Substitutions in a nanobody directed at a STAS domain-containing protein

Target, a STAS domain-containing protein from unclassified Picosynechococcus: MDINQQAVILRPNYTLVAPNLDGFWRSLHRAINDELSQEILVDLQQVEFIDSAAAVVLSQGTKLAEAHGKRLGCCGINSQVRMVLELTQMEQFVRIFENEAEFFTQTSQLFAA

Starting nanobody (VHH), numbered sequentially along the chain: QVQLQESGGGLVQAGGSLRLSCAASGSTEGINTMGWYRQAPGKQRELVAAITSGGSTNYANSVKGRFTISRDNAANTVYLQMNSLKPEDTAVYYCNVRKRLTPVIERAYWGQGTQVTVSS

Predicted structure:
């Protein structure tokens, strides 16, 4: 296996809302452009709230990762975060996993037989 | 950059034992969690065991009581002692290491894998 199949994990420990989305987006964009990583995980277990702008940023990040041939997923979402993703219809564009282990368990490209 | 070197795999009879090792080298500052995943042909990769730098451990239910994870923090090396091996344990075992880059960003590094084959 190639070292280029590594992953970056973002674990924001703050509410994802419009005032702080520039910083989050820059971190996400940098992770997507990281030459060593083919997978990006946004672990939202410490995130109690998101707004609709954050849901759009997650969808945009997913699309950008796919354009770079990379897999991006989110995990650890609570019911509020899930509801915002559903109400904005972003759940169909954002890949959601229960937790980090599930995300890496389903990395079939990295470990395909 | 972190480089991982796995060793210790091989062919063993059911009921036997193997000890896997994974040494991390390069830019090892910030390494916290080290562990093992495994993948059998045609199956999804699964977590086997993990250990933090503080010594907290986590095991898959299928290996509890048979496998023991340990680490040498000074050597940045993680070990998996596998006892009472079963044919179902046959898989490629991958070392996984987590390095903290910032308070909120980690990088996960994967080894190349070492084959474990348990014959009946």
């Amino acid at each position: 296996m190639d070292i280029n199949q590594q992953a970056v994990i973002l674990r924001p420990n703050y509410t994802l809302v419009a005032p702080n989305l520039d910083g989050f987006w820059r971190s996400l964009h940098r992770a997507i452009n990281d030459e060593l990583s083919q997978e990006i995980l946004v672990d939202l277990q410490q995130v109690e709230f998101i707004d609709s702008a954050a849901a759009v940023v997650l969808s945009q990040g997913t699309k950008l990762a796919e354009a770079h041939g990379k897999r991006l997923g989110c995990c650890g979402i609570n019911s509020q975060v899930r509801m915002v993703l559903e109400l904005t219809q972003m759940e169909q564009f954002v890949r959601i996993f229960e937790n980090e282990a599930e995300f890496f368990t389903q990395t079939s490209q990295l470990f395909a037989a | 950059q972190v480089q991982l070197q796995e060793s210790g795999g091989g062919l063993v009879q059911a009921g036997g034992s193997l000890r896997l090792s994974c040494a991390a080298s390069g830019s090892t500052e910030g390494i916290n969690t080290m562990g093992w995943y495994r993948q059998a042909p045609g199956k999804q990769r699964e977590l086997v065991a993990a250990i933090t730098s503080g010594g907290s451990t986590n095991y898959a239910n299928s290996v509890k009581g048979r496998f023991t994870i340990s680490r040498d923090n000074a050597a940045n090396t993680v070990y998996l002692q596998m006892n009472s091996l079963k044919p179902e344990d046959t898989a490629v075992y991958y070392c996984n290491v987590r390095k903290r880059l910032t308070p909120v960003i980690e990088r996960a590094y994967w080894g190349q894998g070492t084959q474990v084959t348990v014959s009946s």

All structures and changes in binding described here are computed predictions, and none has been checked by measurement.

The first variant makes two substitutions in the binder's CDR3 loop, R107G and A108V, and the predicted outcome for binding is essentially no change. Glycine gives up the arginine's salt bridge with target D34 and its hydrogen bond to target S37. Valine keeps the backbone hydrogen bond to target A7 and adds nonpolar contact with target A7, I9 and F104. Gain and loss may offset each other, although several other contacts also shift. The starting design remains the parent sequence.

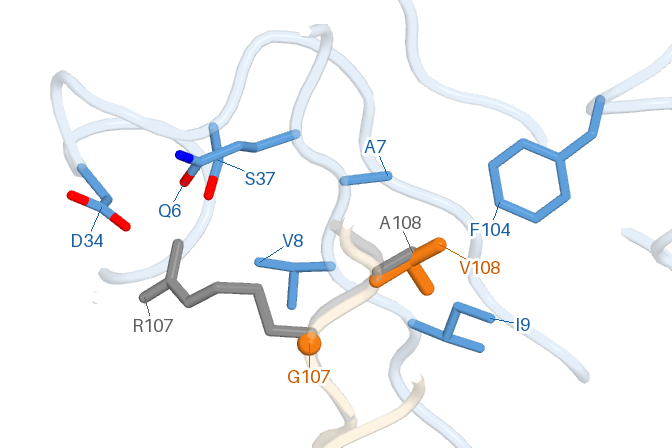
R107G and A108V near target A7, I9, D34, S37 and F104, with old side chains in gray, new ones in orange and target residues in blue. The close-ups each come from a single predicted structure, whose polar contacts are dashed; the description keeps to bonds found in a majority of the models.

If the binder is edited by A108S, it is predicted to bind the target about as strongly. Serine rests against target A7 and preserves the backbone hydrogen bond to it, which needs no particular side chain. The added hydroxyl finds no evident partner, and the substitution is not kept.

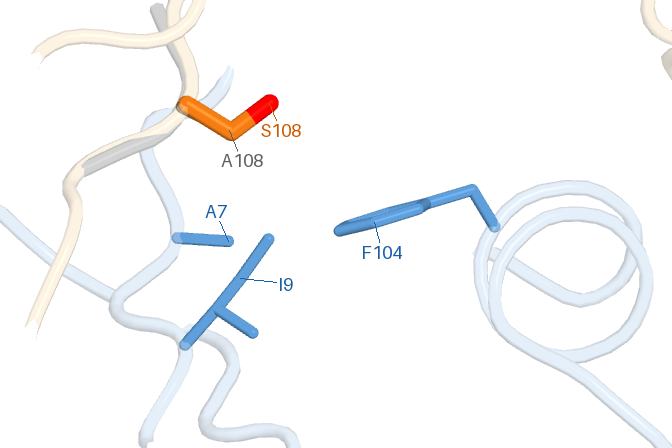
A108S with target A7, I9 and F104.

The model suggests that I105K with R107H leaves affinity far lower than before. In the parent sequence, I105 lies loosely beside target V8, I9, L10 and S27, while R107 pairs with target D34. The variant cannot be placed reliably on the target, so its contacts are unknown. Plausibly, lysine brings a charge to a largely nonpolar patch, and the shorter, mostly neutral histidine replaces arginine poorly. Both are discarded.

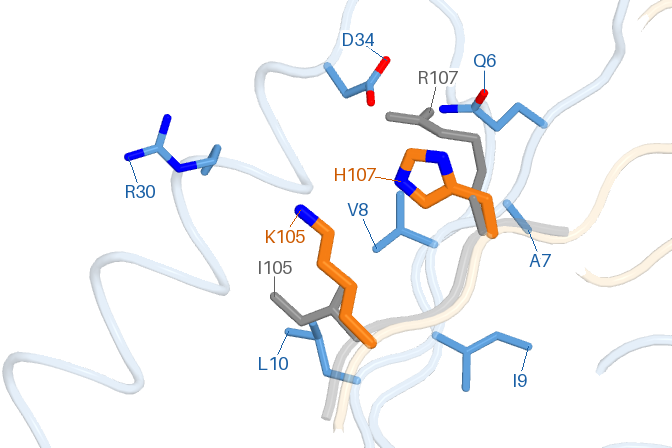
I105K and R107H with target V8, I9, L10, R30 and D34.

The binder next receives A108H and Y109I, and the predicted outcome is a large decline in binding. Beforehand, A108 pairs its backbone with target A7 and Y109 lies against target Q6. No dependable complex emerges afterward, and the effect of a bulky, polar histidine cannot be separated from the loss of the tyrosine ring. The parent sequence is unchanged.

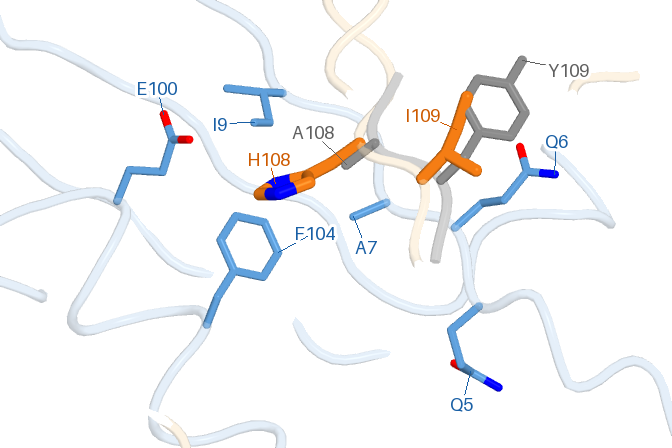
A108H and Y109I with target Q6, A7, I9 and F104.

With V104T, the binder is expected to bind more strongly. Threonine has nearly the shape of valine and keeps both the backbone hydrogen bond to target R11 and the contact with target R11 and P12. The contacts do not explain the gain, though a hydroxyl may suit the polar surroundings better than a methyl group. This variant becomes the parent sequence.

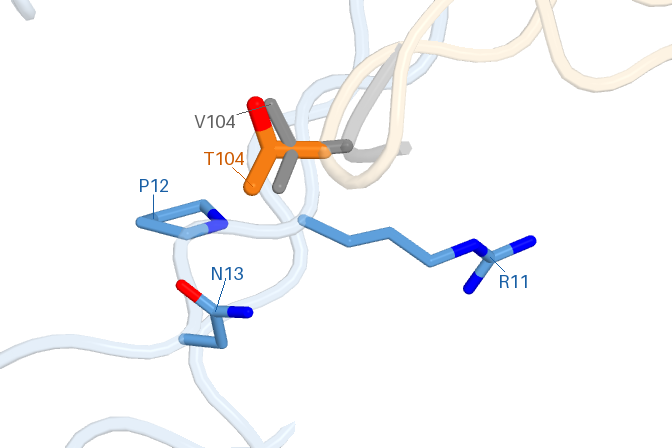
V104T with target R11, P12 and N13.

Modelling indicates that T104F with I105F leaves affinity much lower. The parent's T104 sits against target R11 and P12, and its I105 skims the target strand from V8 to L10. The variant has no well-defined binding mode. Two aromatic rings may be too bulky where the backbones approach closely, and neither is retained.

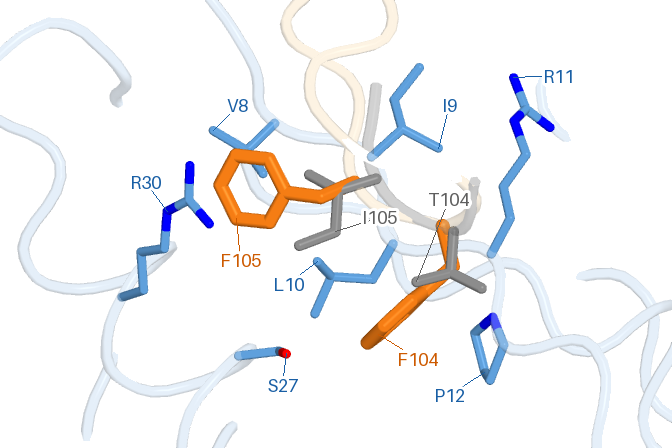
T104F and I105F with target V8 to P12, S27 and R30.

Introducing I105G and A108V gives a predicted decline in binding. Binder V108 again adds contact with target A7, I9 and F104, while G105 only grazes target I9 and L10 and loses the isoleucine's marginal contact with target V8 and S27. Glycine may make the paired backbone too flexible, although it is not tested alone. The pair is set aside.

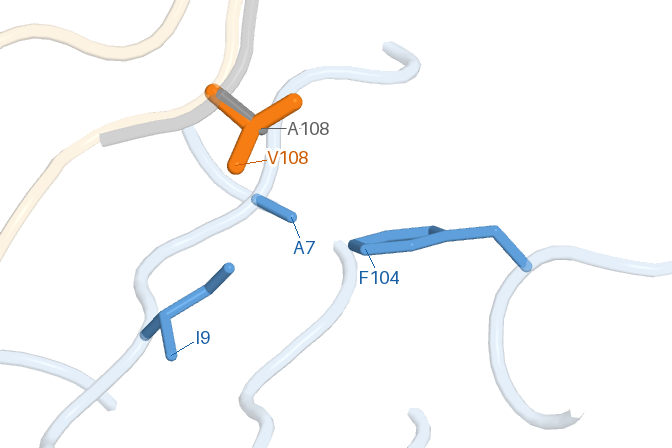
A108V with target A7, I9 and F104.

If the binder is edited by T104K and Y109D, it is predicted to bind far less strongly. In the parent sequence, T104 lies against target R11 and P12, and Y109 against target Q6. The variant yields no trustworthy structure for comparison. Lysine may be repelled by target R11, and aspartate lacks the tyrosine's broad ring, so either could contribute. Neither is carried forward.

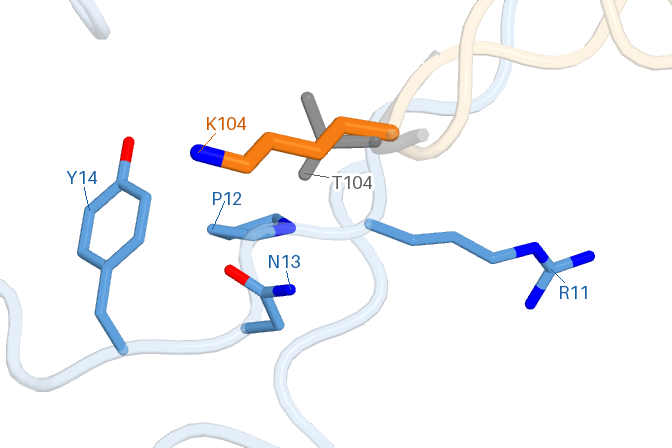
T104K with target R11, P12, N13 and Y14.

The model suggests that A108M leaves affinity about where it was. Methionine keeps the backbone bond to target A7 and adds side-chain contact with target A7 and F104. There appears to be room for a longer nonpolar residue, but filling it brings no clear benefit, and alanine stays.

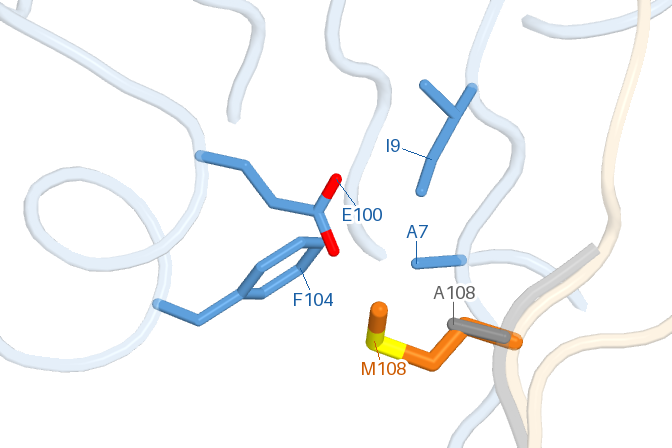
A108M with target A7, I9, E100 and F104.

The substitutions I105V and E106D are made together, and the computed outcome for binding is an improvement. Valine settles against target L10, which isoleucine only brushed. Aspartate retains the glutamate's backbone hydrogen bond to target I9, its contact with target I9 and R11, and its salt bridge with R11. Shorter side chains of the same character may fit the target strand more snugly, though neither can be credited alone. Both join the parent sequence.

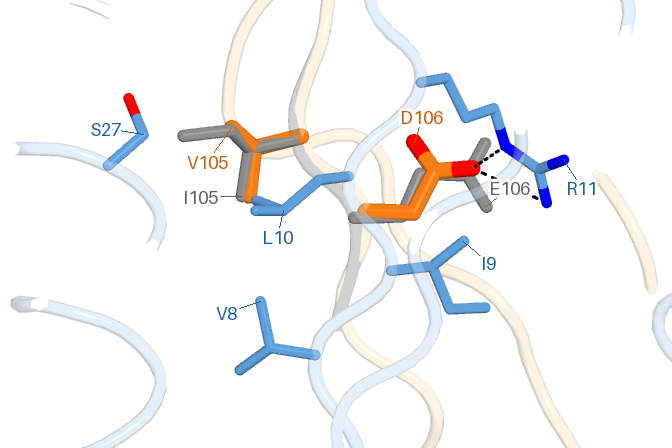
I105V and E106D with target V8, I9, L10 and R11.

Carrying D106M and A108M, the binder is expected to bind less strongly. Both backbone hydrogen bonds persist, and M108 adds contact with target A7, I9 and F104. However, M106 cannot form the salt bridge with target R11, and binder L47 loses touch with target A101. Since A108M alone made little difference, the missing charge is the likelier cause. The variant is dropped.

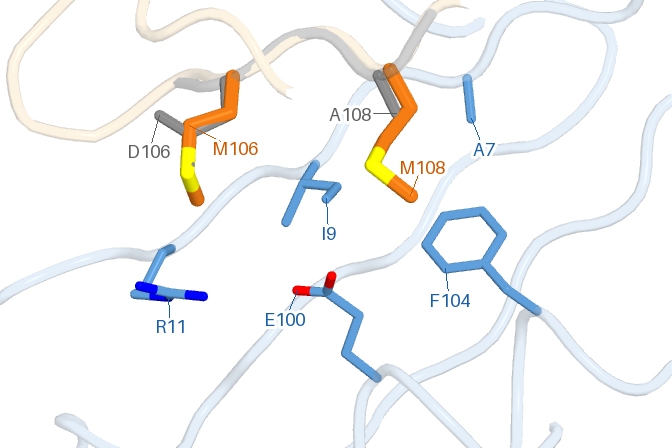
D106M and A108M with target A7, I9, R11 and F104.

According to the model, R107Y with Y109W leaves affinity lower than before. Tyrosine lies against target V8 and hydrogen bonds to target D34, replacing the arginine's salt bridge there and its hydrogen bonds to target Q6 and S37. W109 adds a hydrogen bond to target Q6, and binder W110 gains a backbone bond to target Q5. Meanwhile, binder framework residues Y37 and R45 lose their contacts with target F104, as does L47 with target A101. The losses apparently outweigh the gains, and the parent sequence stands.

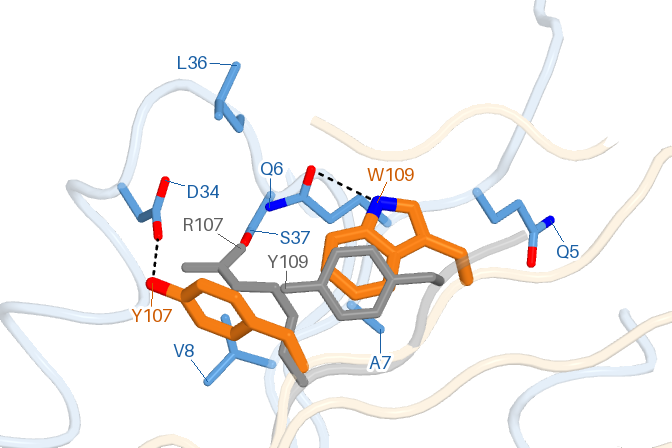
R107Y and Y109W with target Q5, Q6, V8, D34 and S37.

Another variant combines T104D and D106V, and the predicted outcome is a steep decline in binding. Both original residues touch target R11, with D106 supplying the salt bridge. The variant adopts no reliable position on the target. One reading is that an acid at position 104 cannot stand in for the one removed from 106. Both substitutions are discarded.

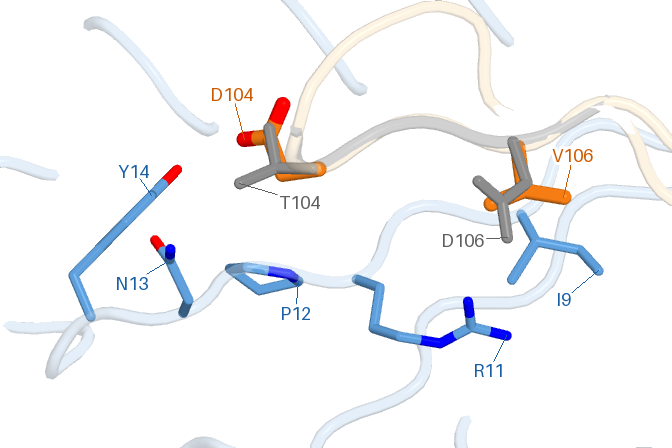
T104D and D106V with target I9, R11, P12 and N13.

If R107A and A108F are introduced, the binder is predicted to bind less strongly. Phenylalanine keeps the backbone bond to target A7 and contacts target A7, I9 and F104, while binder W110 engages target Q5. Alanine at 107, however, loses the bonds to target Q6, D34 and S37 and scarcely reaches the surface. The added nonpolar contact seems not to repay that loss here, and the pair is not kept.

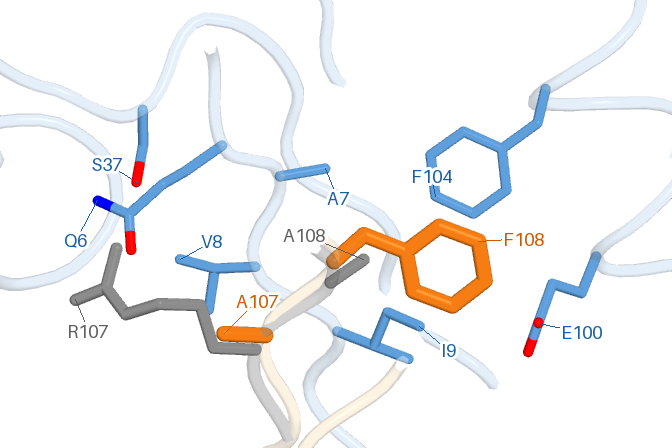
R107A and A108F with target Q6, A7, I9, S37 and F104.

The model suggests that R98I with P103E leaves affinity far higher than before. Binder R98 formed a salt bridge with target E100 but also sat close to the like charge of target R11. Isoleucine gives up both interactions and keeps the contact with target I9. Glutamate at 103 hydrogen bonds to target N13, whereas proline had no stable partner. Relief of repulsion and the new bond may both contribute, in unknown shares. This variant becomes the parent sequence.

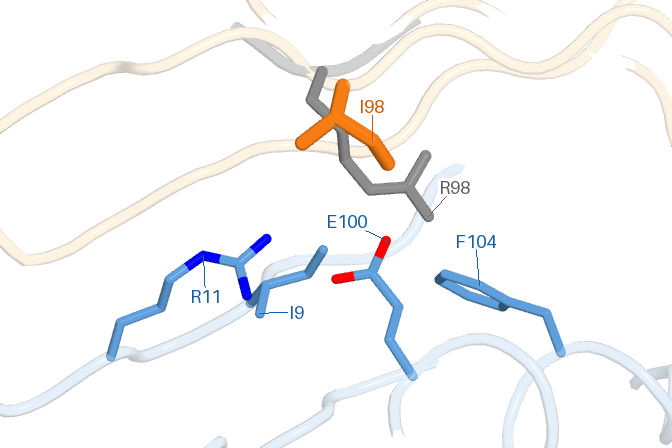
R98I with target I9, R11, E100 and F104.

The single substitution R107S gives a computed decline in binding. Serine hydrogen bonds to the backbone of target A7, but the salt bridge with target D34 and the hydrogen bonds to target Q6 and S37 disappear. With nothing else substituted, this suggests that the arginine's reach and charge matter, and R107 is retained.

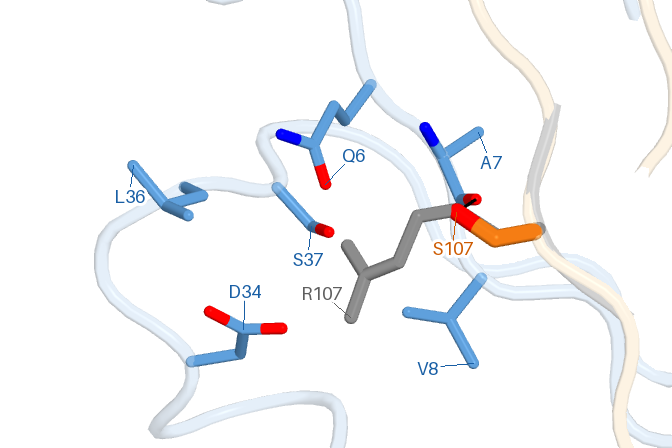
R107S with target Q6, A7, D34 and S37.

With D106L and R107D, the binder is expected to bind much less strongly. These positions in the parent sequence form salt bridges with target R11 and D34, respectively. The variant's placement is too uncertain to assign contacts, but leucine has no charge to offer target R11, and aspartate would probably repel target D34. Neither is adopted.

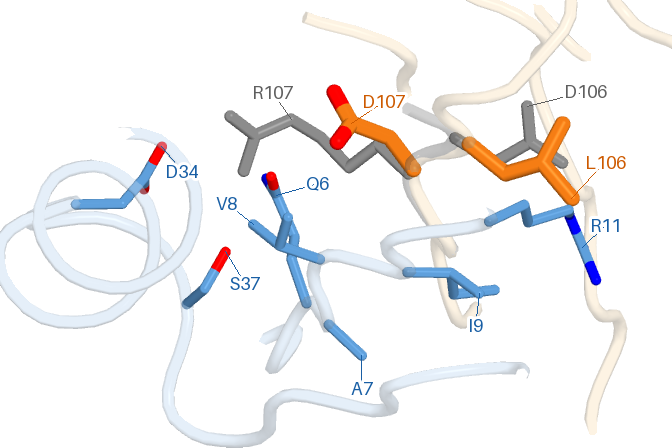
D106L and R107D, laid onto the parent's pose, with target I9, R11, D34 and S37.

Modelling indicates that V105L leaves affinity roughly where it was. Leucine exchanges the valine's firm contact with target L10 for glancing contact with target V8, I9 and L10. The position seems to tolerate aliphatic residues of somewhat different sizes, and valine stays.

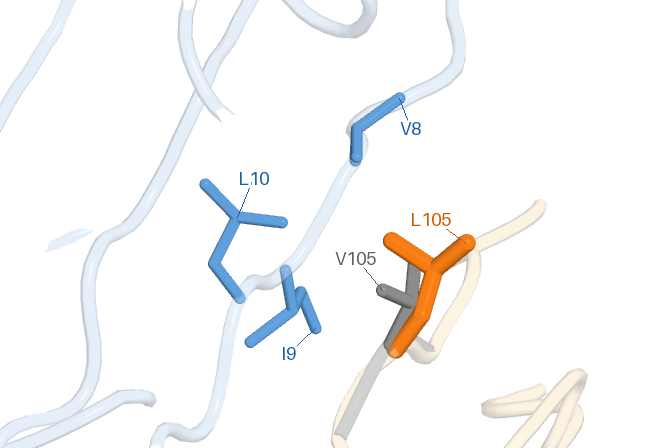
V105L with target V8, I9 and L10.

The best design overall carries R98I, P103E, V104T, I105V and E106D. It is predicted to bind far better than the starting nanobody, and its interface is modelled with confidence.

Final sequence: QVQLQESGGGLVQAGGSLRLSCAASGSTEGINTMGWYRQAPGKQRELVAAITSGGSTNYANSVKGRFTISRDNAANTVYLQMNSLKPEDTAVYYCNVIKRLTETVDRAYWGQGTQVTVSS

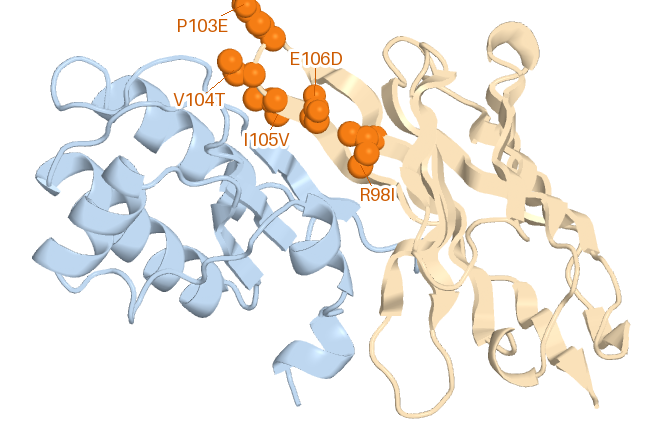
The final complex, with the target in pale blue, the binder in pale orange and the side chains that differ from the start as orange spheres.

The predictions favor a CDR3 that runs alongside a target strand, with the backbones of binder positions 104, 106 and 108 hydrogen bonded to target R11, I9 and A7. Complementary charges support this pairing: an acid at 106 for target R11 and an arginine at 107 for target D34. Threonine is preferred at 104 and an aliphatic residue at 105, beside target L10. Isoleucine at 98, against target I9, and glutamate at 103, reaching target N13, are favored as a pair. Alanine suffices at 108, where serine and methionine add no clear benefit. Around this core, binder Y109 rests on target Q6, and framework residues Y37, R45 and W110 gather around F104 in a target helix.

The predictions argue against removing the acid at 106 or removing or reversing the charge at 107, and extra nonpolar contact at 108 does not reliably compensate. They also disfavor positive charge near target R11, aromatic or charged residues at binder positions 104 and 105, glycine at 105, histidine at 108 and replacement of Y109, although these cautions come from paired substitutions whose individual effects are unresolved.